# Shaping a nanobody against an Stf0 family sulfotransferase

The target is an Stf0 family sulfotransferase from Tritonibacter mobilis: MGFTNRSGSNLLAAYLRACPPLAGFGEDLNPSSIRARTRAMNSQSLPDFLRDISARSADKAVVGFKTSFEQLRMLYRNNIPAMYTDGVKLIEIRREDLVAQAISYQIALQTGAWSSRIKTSSHPDPVCDPEALHSIIQGLTAAQTRMDILVERHLVDRLIVRYEDLVLEPDEILQKIGQFLGFDARDWKAERPPLERQANSTNDAFRAAFRRYLRQQAPD

The starting binder is a 122-residue nanobody: EVQLQASGGGFVQPGGSLRLSCAASGSTENLLIVGWFRQAPGKEREFVSAIFGDGTGKSYYADSVKGRFTISRDNSKNTVYLQMNSLRAEDTATYYCAPLDPGRDPSEYDYWGQGTQVTVSS

Predicted starting complex, target first:
């Protein structure tokens, strides 16, 4: 599963973990986790490490991993997908509303609220910085382009999932993923994790400020 | 790929100062944002500071460190610094640096390498 920050990857991972034939979608590809498990299992290579991890879920039809672009590039550089005769599939989640994604990112920078696992400190109300929003949007676009180039270079079998569709129609998205993975997924249902969507007037105000900033710049 | 290595921790008395370094190596050309985080034993990891490298020099601080800590970036050395002044016992933690660029895996922040220990004690 490939993603960008604030794209809904944790939501998608939660839904996939609830699917009985699927296992994993954890953070096993982090360098610290690889080094610790390699020493513990006396594995001699990255291919041995991945075989050992996959073997622990041998009672499952599919084992998945969350991956960054850099981790995915590492796997292809080392020809890891060639180990799997049934093939490797990429599910990439993208958020179509990059402005909303960038606003969420900027709020995280100012409040420190990067994830539920990062302590949130008490902060003043966040302040819109439209120039930083512009830079963040360009960074998100660049990240999507890097993924597209990797997919083309390696002929990756990819399904792109839209965050907006996952929020509105999670059952249909899970059924589409199941079909992509080769299952009869017509009866797949999203178990609704405890997700709270907060109406956020701050996000609306930031979008309006960003629109004003863009209109005050030179014409396109 | 980019690799970040935190260093510069140590023992210091309350009111003292330390400067942490986060050295970047590898493909640094896309390293737009670098962040500092810290974790004390038995506590959750918390955000400390972040800096943009896009020439704006924009920086962000947690309320607990504003006015005492200064983040800076030297692109010629591919290094981010955290100058910590007026240190207090509650600043005792392992400090980590991480890329915060759009498109980086947020789960990487849970496995942030070894970090550097800062201990503030009389």
């Amino acid at each position: 599963m490939g993603f960008t920050n604030r794209s809904g990857s944790n939501l998608l991972a939660a839904y996939l973990r609830a699917c009985p034939p699927l296992a994993g979608f954890g953070e096993d590809l982090n360098p610290s986790s690889i080094r610790a498990r390699t020493r513990a299992m006396n594995s001699q290579s990255l291919p041995d490490f991945l075989r050992d991890i996959s073997a622990r879920s041998a009672d499952k039809a599919v084992v998945g991993f969350k991956t960054s672009f850099e981790q995915l590039r590492m796997l292809y550089r080392n020809n890891i997908p060639a180990m799997y005769t049934d093939g490797v599939k990429l599910i990439e989640i993208r958020r179509e509303d990059l402005v909303a994604q960038a606003i969420s990112y900027q709020i995280a920078l100012q409040t420190g609220a990067w994830s539920s696992r990062i302590k949130t400190s008490s902060h003043p109300d966040p302040v819109c910085d439209p120039e930083a929003l512009h830079s963040i949007i360009q960074g998100l676009t660049a990240a999507q382009t890097r993924m597209d180039i990797l997919v083309e270079r390696h002929l990756v079998d990819r399904l792109i999932v839209r965050y907006e569709d996952l929020v509105l129609e999670p059952d249909e998205i899970l059924q589409k993923i199941g079909q992509f993975l080769g299952f009869d997924a017509r009866d797949w249902k999203a178990e609704r994790p405890p997700l709270e969507r907060q109406a956020n007037s701050t996000n609306d105000a930031f979008r309006a400020a960003f629109r004003r900033y863009l209109r005050q710049q030179a014409p396109d | 790929e980019v690799q970040l290595q935190a260093s510069g921790g140590g023992f210091v008395q309350p009111g003292g100062s330390l400067r942490l370094s986060c050295a970047a190596s590898g493909s640094t050309e896309n390293l737009l944002i670098v962040g500092w985080f810290r974790q004390a034993p038995g506590k959750e990891r918390e955000f400390v500071s972040a800096i943009f490298g896009d020439g704006t020099g924009k920086s962000y601080y947690a309320d607990s460190v504003k006015g005492r800590f200064t983040i800076s970036r030297d692109n010629s050395k591919n290094t981010v610094y955290l100058q910590m002044n007026s240190l207090r016992a509650e600043d005792t933690a392992t400090y980590y640096c991480a890329p915060l660029d759009p498109g980086r895996d947020p789960s990487e922040y849970d496995y942030w390498g070894q970090g550097t220990q800062v201990t503030v004690s009389s």

The site combines helices and loops. Helical target residues Tyr105, Leu109, Ile136, Gly139 and Leu140 offer a largely nonpolar surface to the nanobody's CDRs. The target loop bearing Trp114, Arg117 and Lys119 meets CDR3 and the framework, while the polar stretch around target Asn5 lies by CDR3.

Numbering runs sequentially along each chain, without an antibody scheme. All structures are modeled, so every effect on binding is a prediction rather than a measurement. Substitutions are always in the nanobody, and each mutant is compared with the working design, the best one so far.

## 1. S107D

S107D, in CDR3, is predicted to be beneficial. Ser107 has no steady partner, whereas Asp107 forms a salt bridge with target Arg117 and hydrogen bonds with target Asn10, Ser115 and, through the backbone, Lys66. A carboxylate plausibly suits this polar, basic patch. The pose also shifts, costing framework Phe37 its packing on target Trp114 and Ile118, so the effect may be more than local. This mutant becomes the working design.

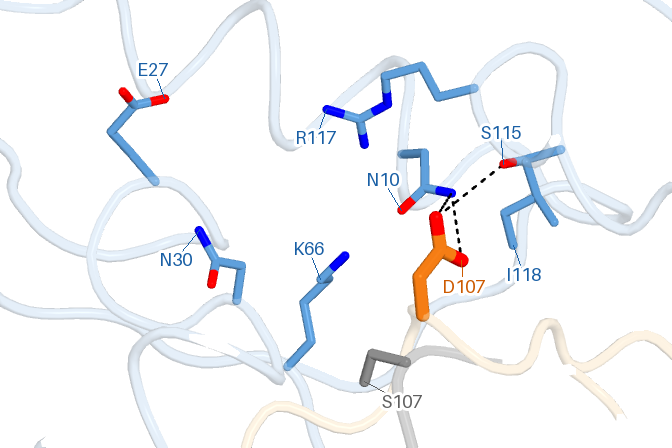
S107D with target Asn10, Lys66, Ser115 and Arg117, showing the old side chain in gray, the new one in orange and target residues in blue. Throughout, dashed lines are the polar contacts of just the one model drawn; only those that persist from model to model count as bonds in the text.

## 2. L32F, G55K and L100M

Together, L32F, G55K and L100M are expected to help. In CDR1, Leu32 reaches only target Ser135, but Phe32 also covers Ile136 and Gly139. Glycine leaves room on a helix surface, which a flat ring can use. Lys55 in CDR2 finds no regular partner, like the glycine before it. In CDR3, Met100 keeps the leucine's packing on target Trp114 and its backbone hydrogen bond to target Tyr105. The ring is an attractive explanation, but its contribution is not isolated. All three are carried forward.

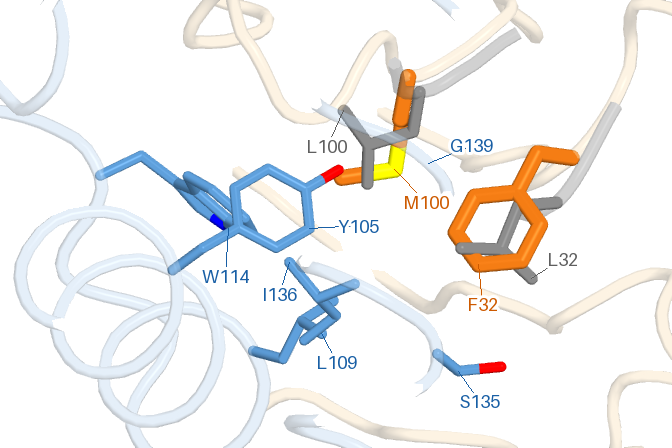
L100M and L32F with target Tyr105, Trp114, Ser135, Ile136 and Gly139.

## 3. N30D

The prediction for N30D is neutral. This CDR1 residue trades packing on target Arg146 for a salt bridge with target Arg73, but also comes close to target Glu70. Attraction and repulsion may roughly cancel on this surface of mixed charge. The working design keeps Asn30.

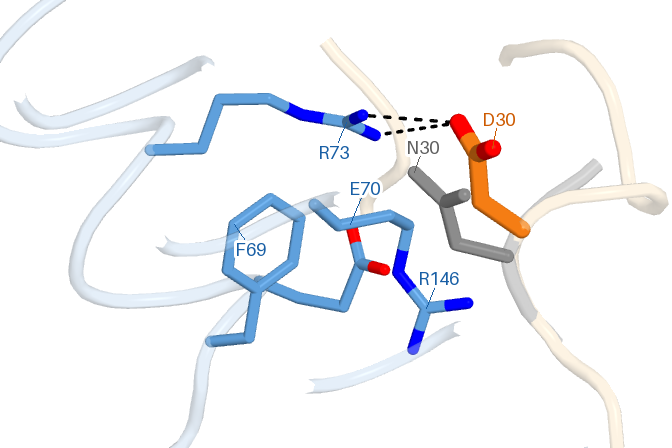
N30D with target Phe69, Glu70, Arg73 and Arg146.

## 4. Y109D

Y109D is predicted to be tolerated, with no advantage. Tyr109 in CDR3 has no stable target contact, and the aspartate only grazes target Asn30 and Ser32. With little apparently at stake here, even a large change in chemistry makes little difference. Tyr109 stays.

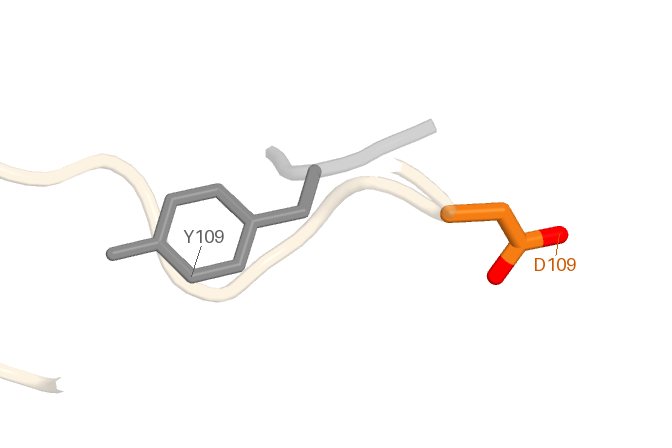
Y109D, with the old binder laid onto the new pose and no target residue near enough to draw.

## 5. D110E

D110E is expected neither to help nor to hurt. Asp110 in CDR3 brushes target Leu29, and the longer glutamate brushes target Pro31 and Gln71 instead. The charge is preserved and neither contact is substantial, which probably explains the indifference. The substitution is not adopted.

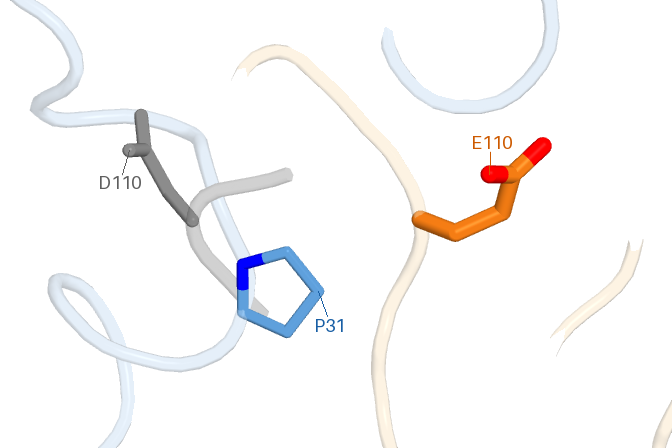
D110E beside target Pro31, with the old binder laid onto the new pose.

## 6. R104E and Y109D

Pairing R104E with Y109D is predicted to be deleterious. Arg104 in CDR3 scarcely meets target Tyr105, while Glu104 hydrogen bonds to target Ser68 and, through its backbone, to Asn5. Asp109 now lies against target Glu27, a possible source of repulsion. The pose shifts, and binder Asp105 loses its salt bridge with target Arg6. These costs may outweigh the new bonds, though neither substitution can take the blame alone. Both are set aside.

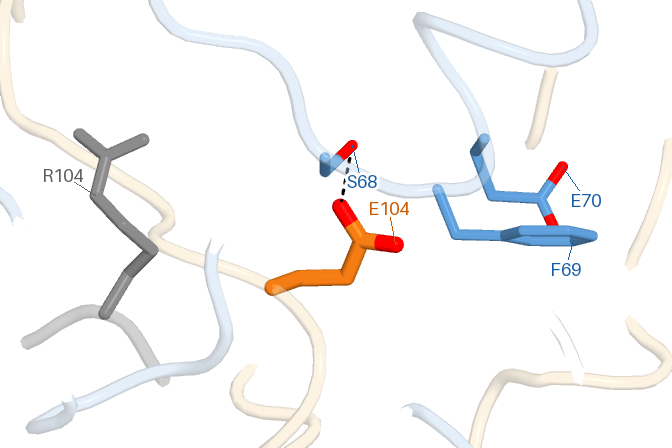
R104E with target Ser68, Phe69 and Glu70, the old binder laid onto the new pose.

## 7. N30D, R104E and Y109D

The combination of N30D, R104E and Y109D is expected to hurt badly. Glu104 again hydrogen bonds to target Ser68, but neither new aspartate finds a steady partner. Position 30 gives up target Arg146, and in the shifted pose binder Phe32 leaves target Gly139. Substitutions that are neutral singly, as N30D and Y109D are, need not be harmless in company. The working design is unchanged.

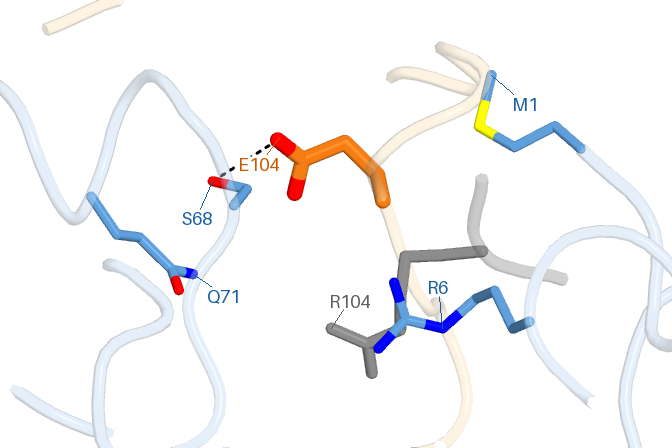
R104E with target Arg6, Ser68 and Gln71, the old binder laid onto the new pose.

## 8. E108W

E108W is predicted to be damaging. Glu108 in CDR3 hydrogen bonds to target Asn5, Ser7 and Ser9 and rests against Lys66. Tryptophan cannot reproduce that network and packs instead on target Leu29, Leu46 and Gln71. As the pose moves, binder Asp105 parts from target Arg6 and binder Pro106 from target Trp114. The new nonpolar contact seems a poor exchange for a well-placed carboxylate, and Glu108 is retained.

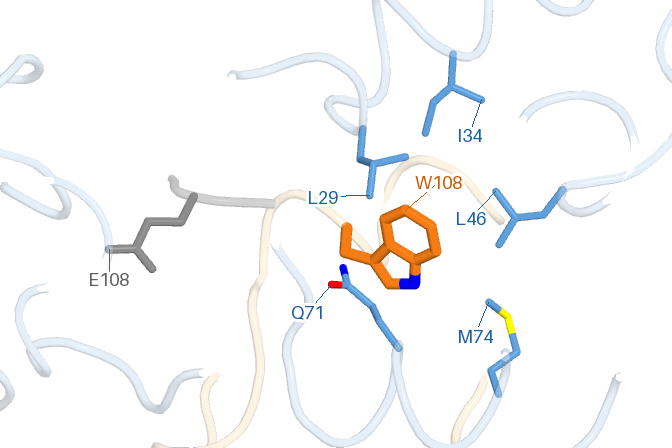
E108W with target Leu29, Leu46 and Gln71, the old binder laid onto the new pose.

## 9. P102Y, G103R and R104H

Three adjacent CDR3 substitutions, P102Y, G103R and R104H, are predicted to be severely deleterious. Beforehand, Pro102 packs on target Gly139 and Leu140, Gly103 lightly touches target Ser7, Gln101 and Leu140, and Arg104 skims target Tyr105. The mutant has no reliable placement, so its contacts cannot be read. Replacing proline and glycine with bulky residues could crowd the interface or reshape the loop. None is kept.

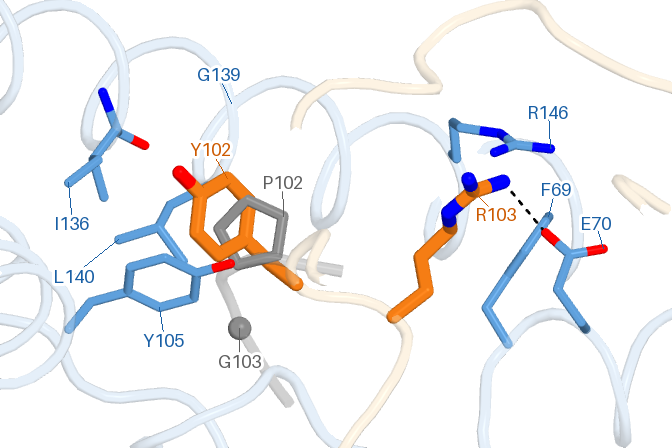
P102Y and G103R with target Tyr105, Ile136, Gly139 and Leu140.

## 10. N30D and D101T

N30D with D101T is predicted to be neutral. Position 30 loosens its contact with target Arg146. In CDR3, Asp101 only grazes target Tyr105 and Arg146, and threonine makes similarly slight contact with target Glu70, Tyr105 and Ala143. Binder Gly103 gains a backbone hydrogen bond to target Gln101, while binder Phe32 loses target Gly139. The small gains and losses appear to balance, and the working design stands.

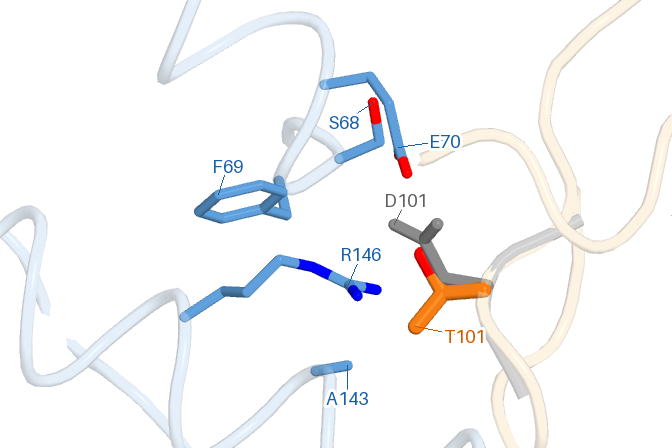
D101T with target Phe69, Glu70, Ala143 and Arg146.

## 11. D54P

D54P is expected to hurt. Asp54 in CDR2 hydrogen bonds to target Ser135, whereas proline makes no lasting contact. Its side chain cannot accept a hydrogen bond and restricts the backbone, and either property could account for the loss. Asp54 remains.

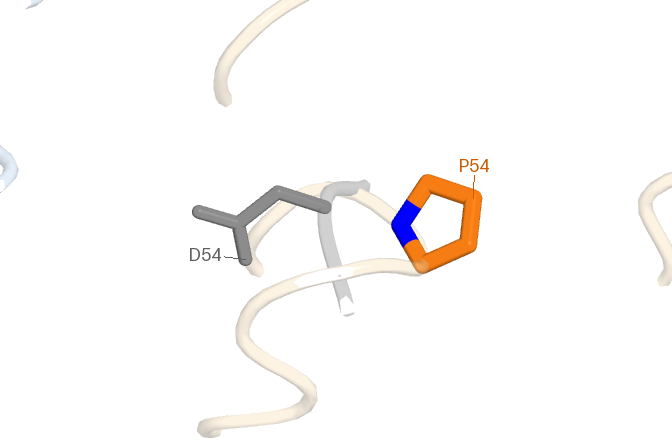
D54P, with the old binder laid onto the new pose and no target residue within drawing range.

## 12. D54N, P102Y and P106G

For D54N, P102Y and P106G together, the prediction is strongly damaging. They alter the hydrogen-bond partner of target Ser135 and remove the prolines that pack on target Gly139, Leu140 and Trp114. No trustworthy pose emerges. P102Y is shared with mutant 9, which makes it a suspect, but it is never tested alone, and Gly106 could also loosen CDR3. All three are dropped.

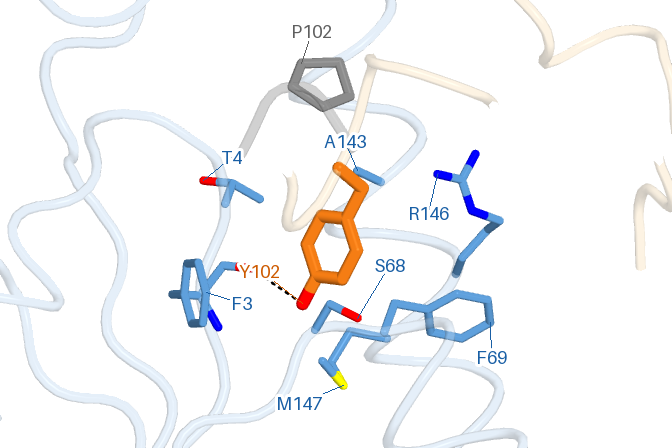
P102Y with target Phe69, Ala143, Arg146 and Met147.

## 13. F52I

F52I is predicted to be highly deleterious. Phe52 in CDR2 spans target Leu109, Ala132, Ser135 and Ile136, bridging two helical segments. With isoleucine, the nanobody cannot be placed with confidence. Since this is a single substitution between hydrophobic residues, the ring's size and flat shape probably matter beyond its nonpolar character. Phe52 is kept.

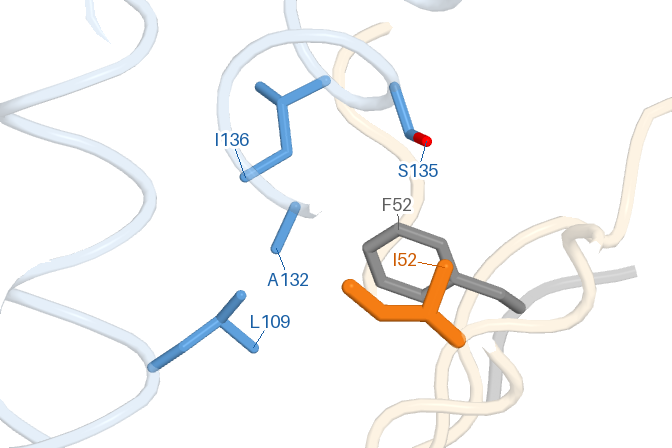
F52I with target Leu109, Ala132, Ser135 and Ile136.

## 14. G53L and R104E

G53L with R104E is predicted to be advantageous. Position 53 in CDR2 has no consistent target contact as either glycine or leucine. Glu104 replaces the arginine's glancing contact with packing on target Ser68 and a hydrogen bond to the backbone of target Phe69.

R104E also appears in mutants 6 and 7, which fare worse, but both include Y109D and shift the pose. The glutamate's value may therefore depend on its company, or Leu53 may help in a way the contacts do not reveal. Both substitutions enter the working design.

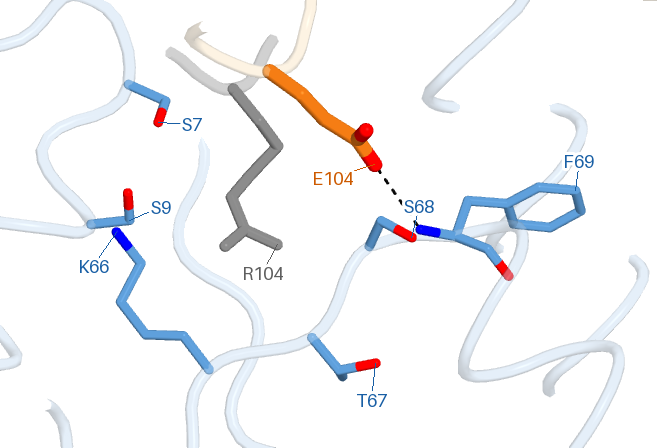
R104E with target Lys66, Thr67, Ser68 and Phe69.

## 15. K58R, M100L and E104G

The mutant carrying K58R, M100L and E104G is expected to hurt binding. In CDR2, Arg58 preserves the lysine's salt bridges with target Asp129 and Glu131, although it packs only on Asp129. Leu100 still rests on target Trp114 and gains a backbone hydrogen bond to target Tyr105. Gly104 exchanges the contacts with target Ser68 and Phe69 for backbone bonds to Asn5. Elsewhere, binder Phe32 leaves target Ile136 and Gly139, and binder Asp101 loses the salt bridge it makes with target Arg146 in the working design. The cost may be spread across these losses. None of the three is adopted.

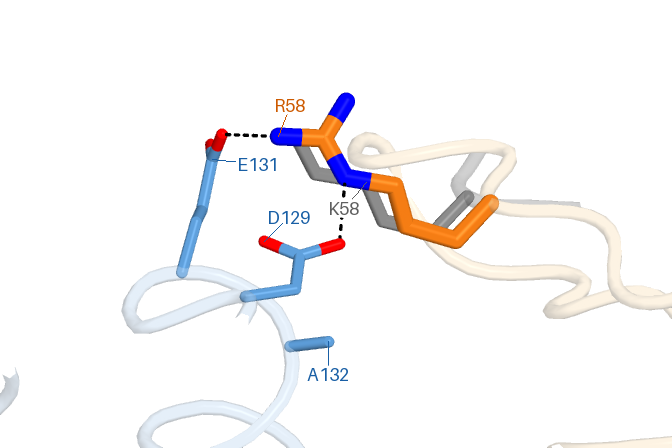
K58R with target Asp129, Glu131 and Ala132.

## 16. F32H, D101E and P106Y

F32H, D101E and P106Y are jointly predicted to be damaging. The more polar His32 loses the phenylalanine's packing on target Ser135, Ile136 and Gly139. Glu101 keeps its charge but not the salt bridge to target Arg146, merely skimming target Asn5 and Tyr105. Tyr106 packs on target Asn5 in place of Trp114. Each gives up an existing interaction, so any could contribute, and the working design is left as it is.

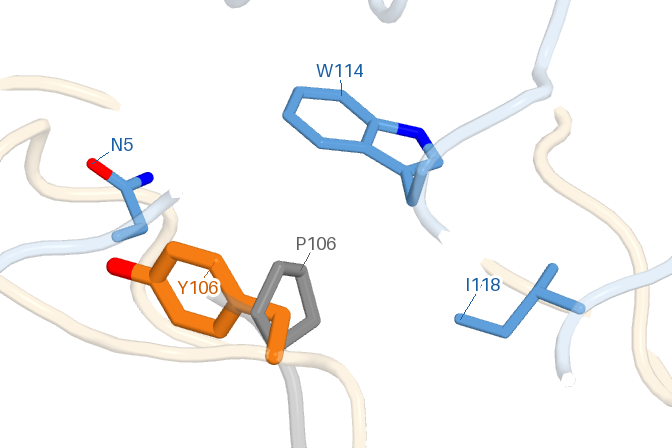
P106Y with target Asn5, Trp114 and Ile118.

## What this target wants from a binder

The best design is mutant 14, carrying L32F, G53L, G55K, L100M, R104E and S107D. It is predicted to be a large improvement on the start, although its modeled interface is only moderately confident.

Its sequence is: EVQLQASGGGFVQPGGSLRLSCAASGSTENLFIVGWFRQAPGKEREFVSAIFLDKTGKSYYADSVKGRFTISRDNSKNTVYLQMNSLRAEDTATYYCAPMDPGEDPDEYDYWGQGTQVTVSS

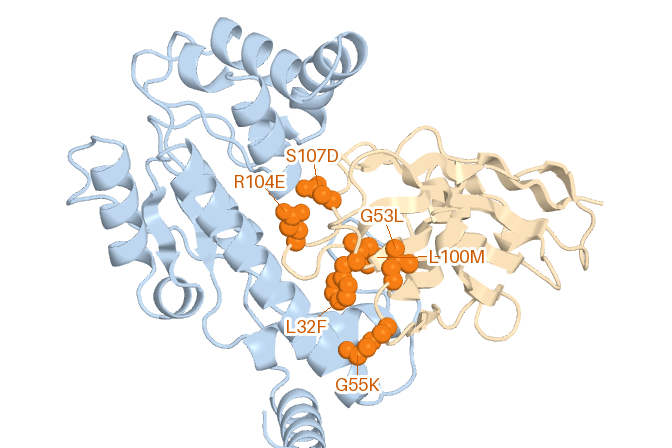
The whole final complex, with the target in pale blue, the binder in pale orange and side chains that differ from the start as orange spheres.

The predictions favor a nonpolar cover over the target's helices. The clearest requirement is the aromatic ring of binder Phe52, on target Leu109, Ala132, Ser135 and Ile136. Binder Phe32 and Pro102 extend that cover to target Gly139 and Leu140, while binder Met100 and Pro106 rest on target Trp114. Support for these four comes only from combined substitutions.

Around this core, the models favor polar side chains matched to their neighbors: binder Asp54 accepting a hydrogen bond from target Ser135, and a positive charge at binder position 58 facing target Asp129 and Glu131. CDR3 benefits from well-placed acids, with Asp101, Asp105 and Glu108 pairing with target Arg146, Arg6 and Arg117, respectively, and Glu104 bonding to the backbone of target Phe69. Asp107 is predicted to help when introduced, although its early contacts do not persist in the final model.

The predictions argue against trading Phe52 for isoleucine, placing proline at 54 or tryptophan at 108, and crowding positions 102 and 103 with bulky residues. They also discourage adding acids indiscriminately: aspartates at binder positions 30 and 109 bring no expected gain singly, and the mutant combining them with Glu104 fares far worse.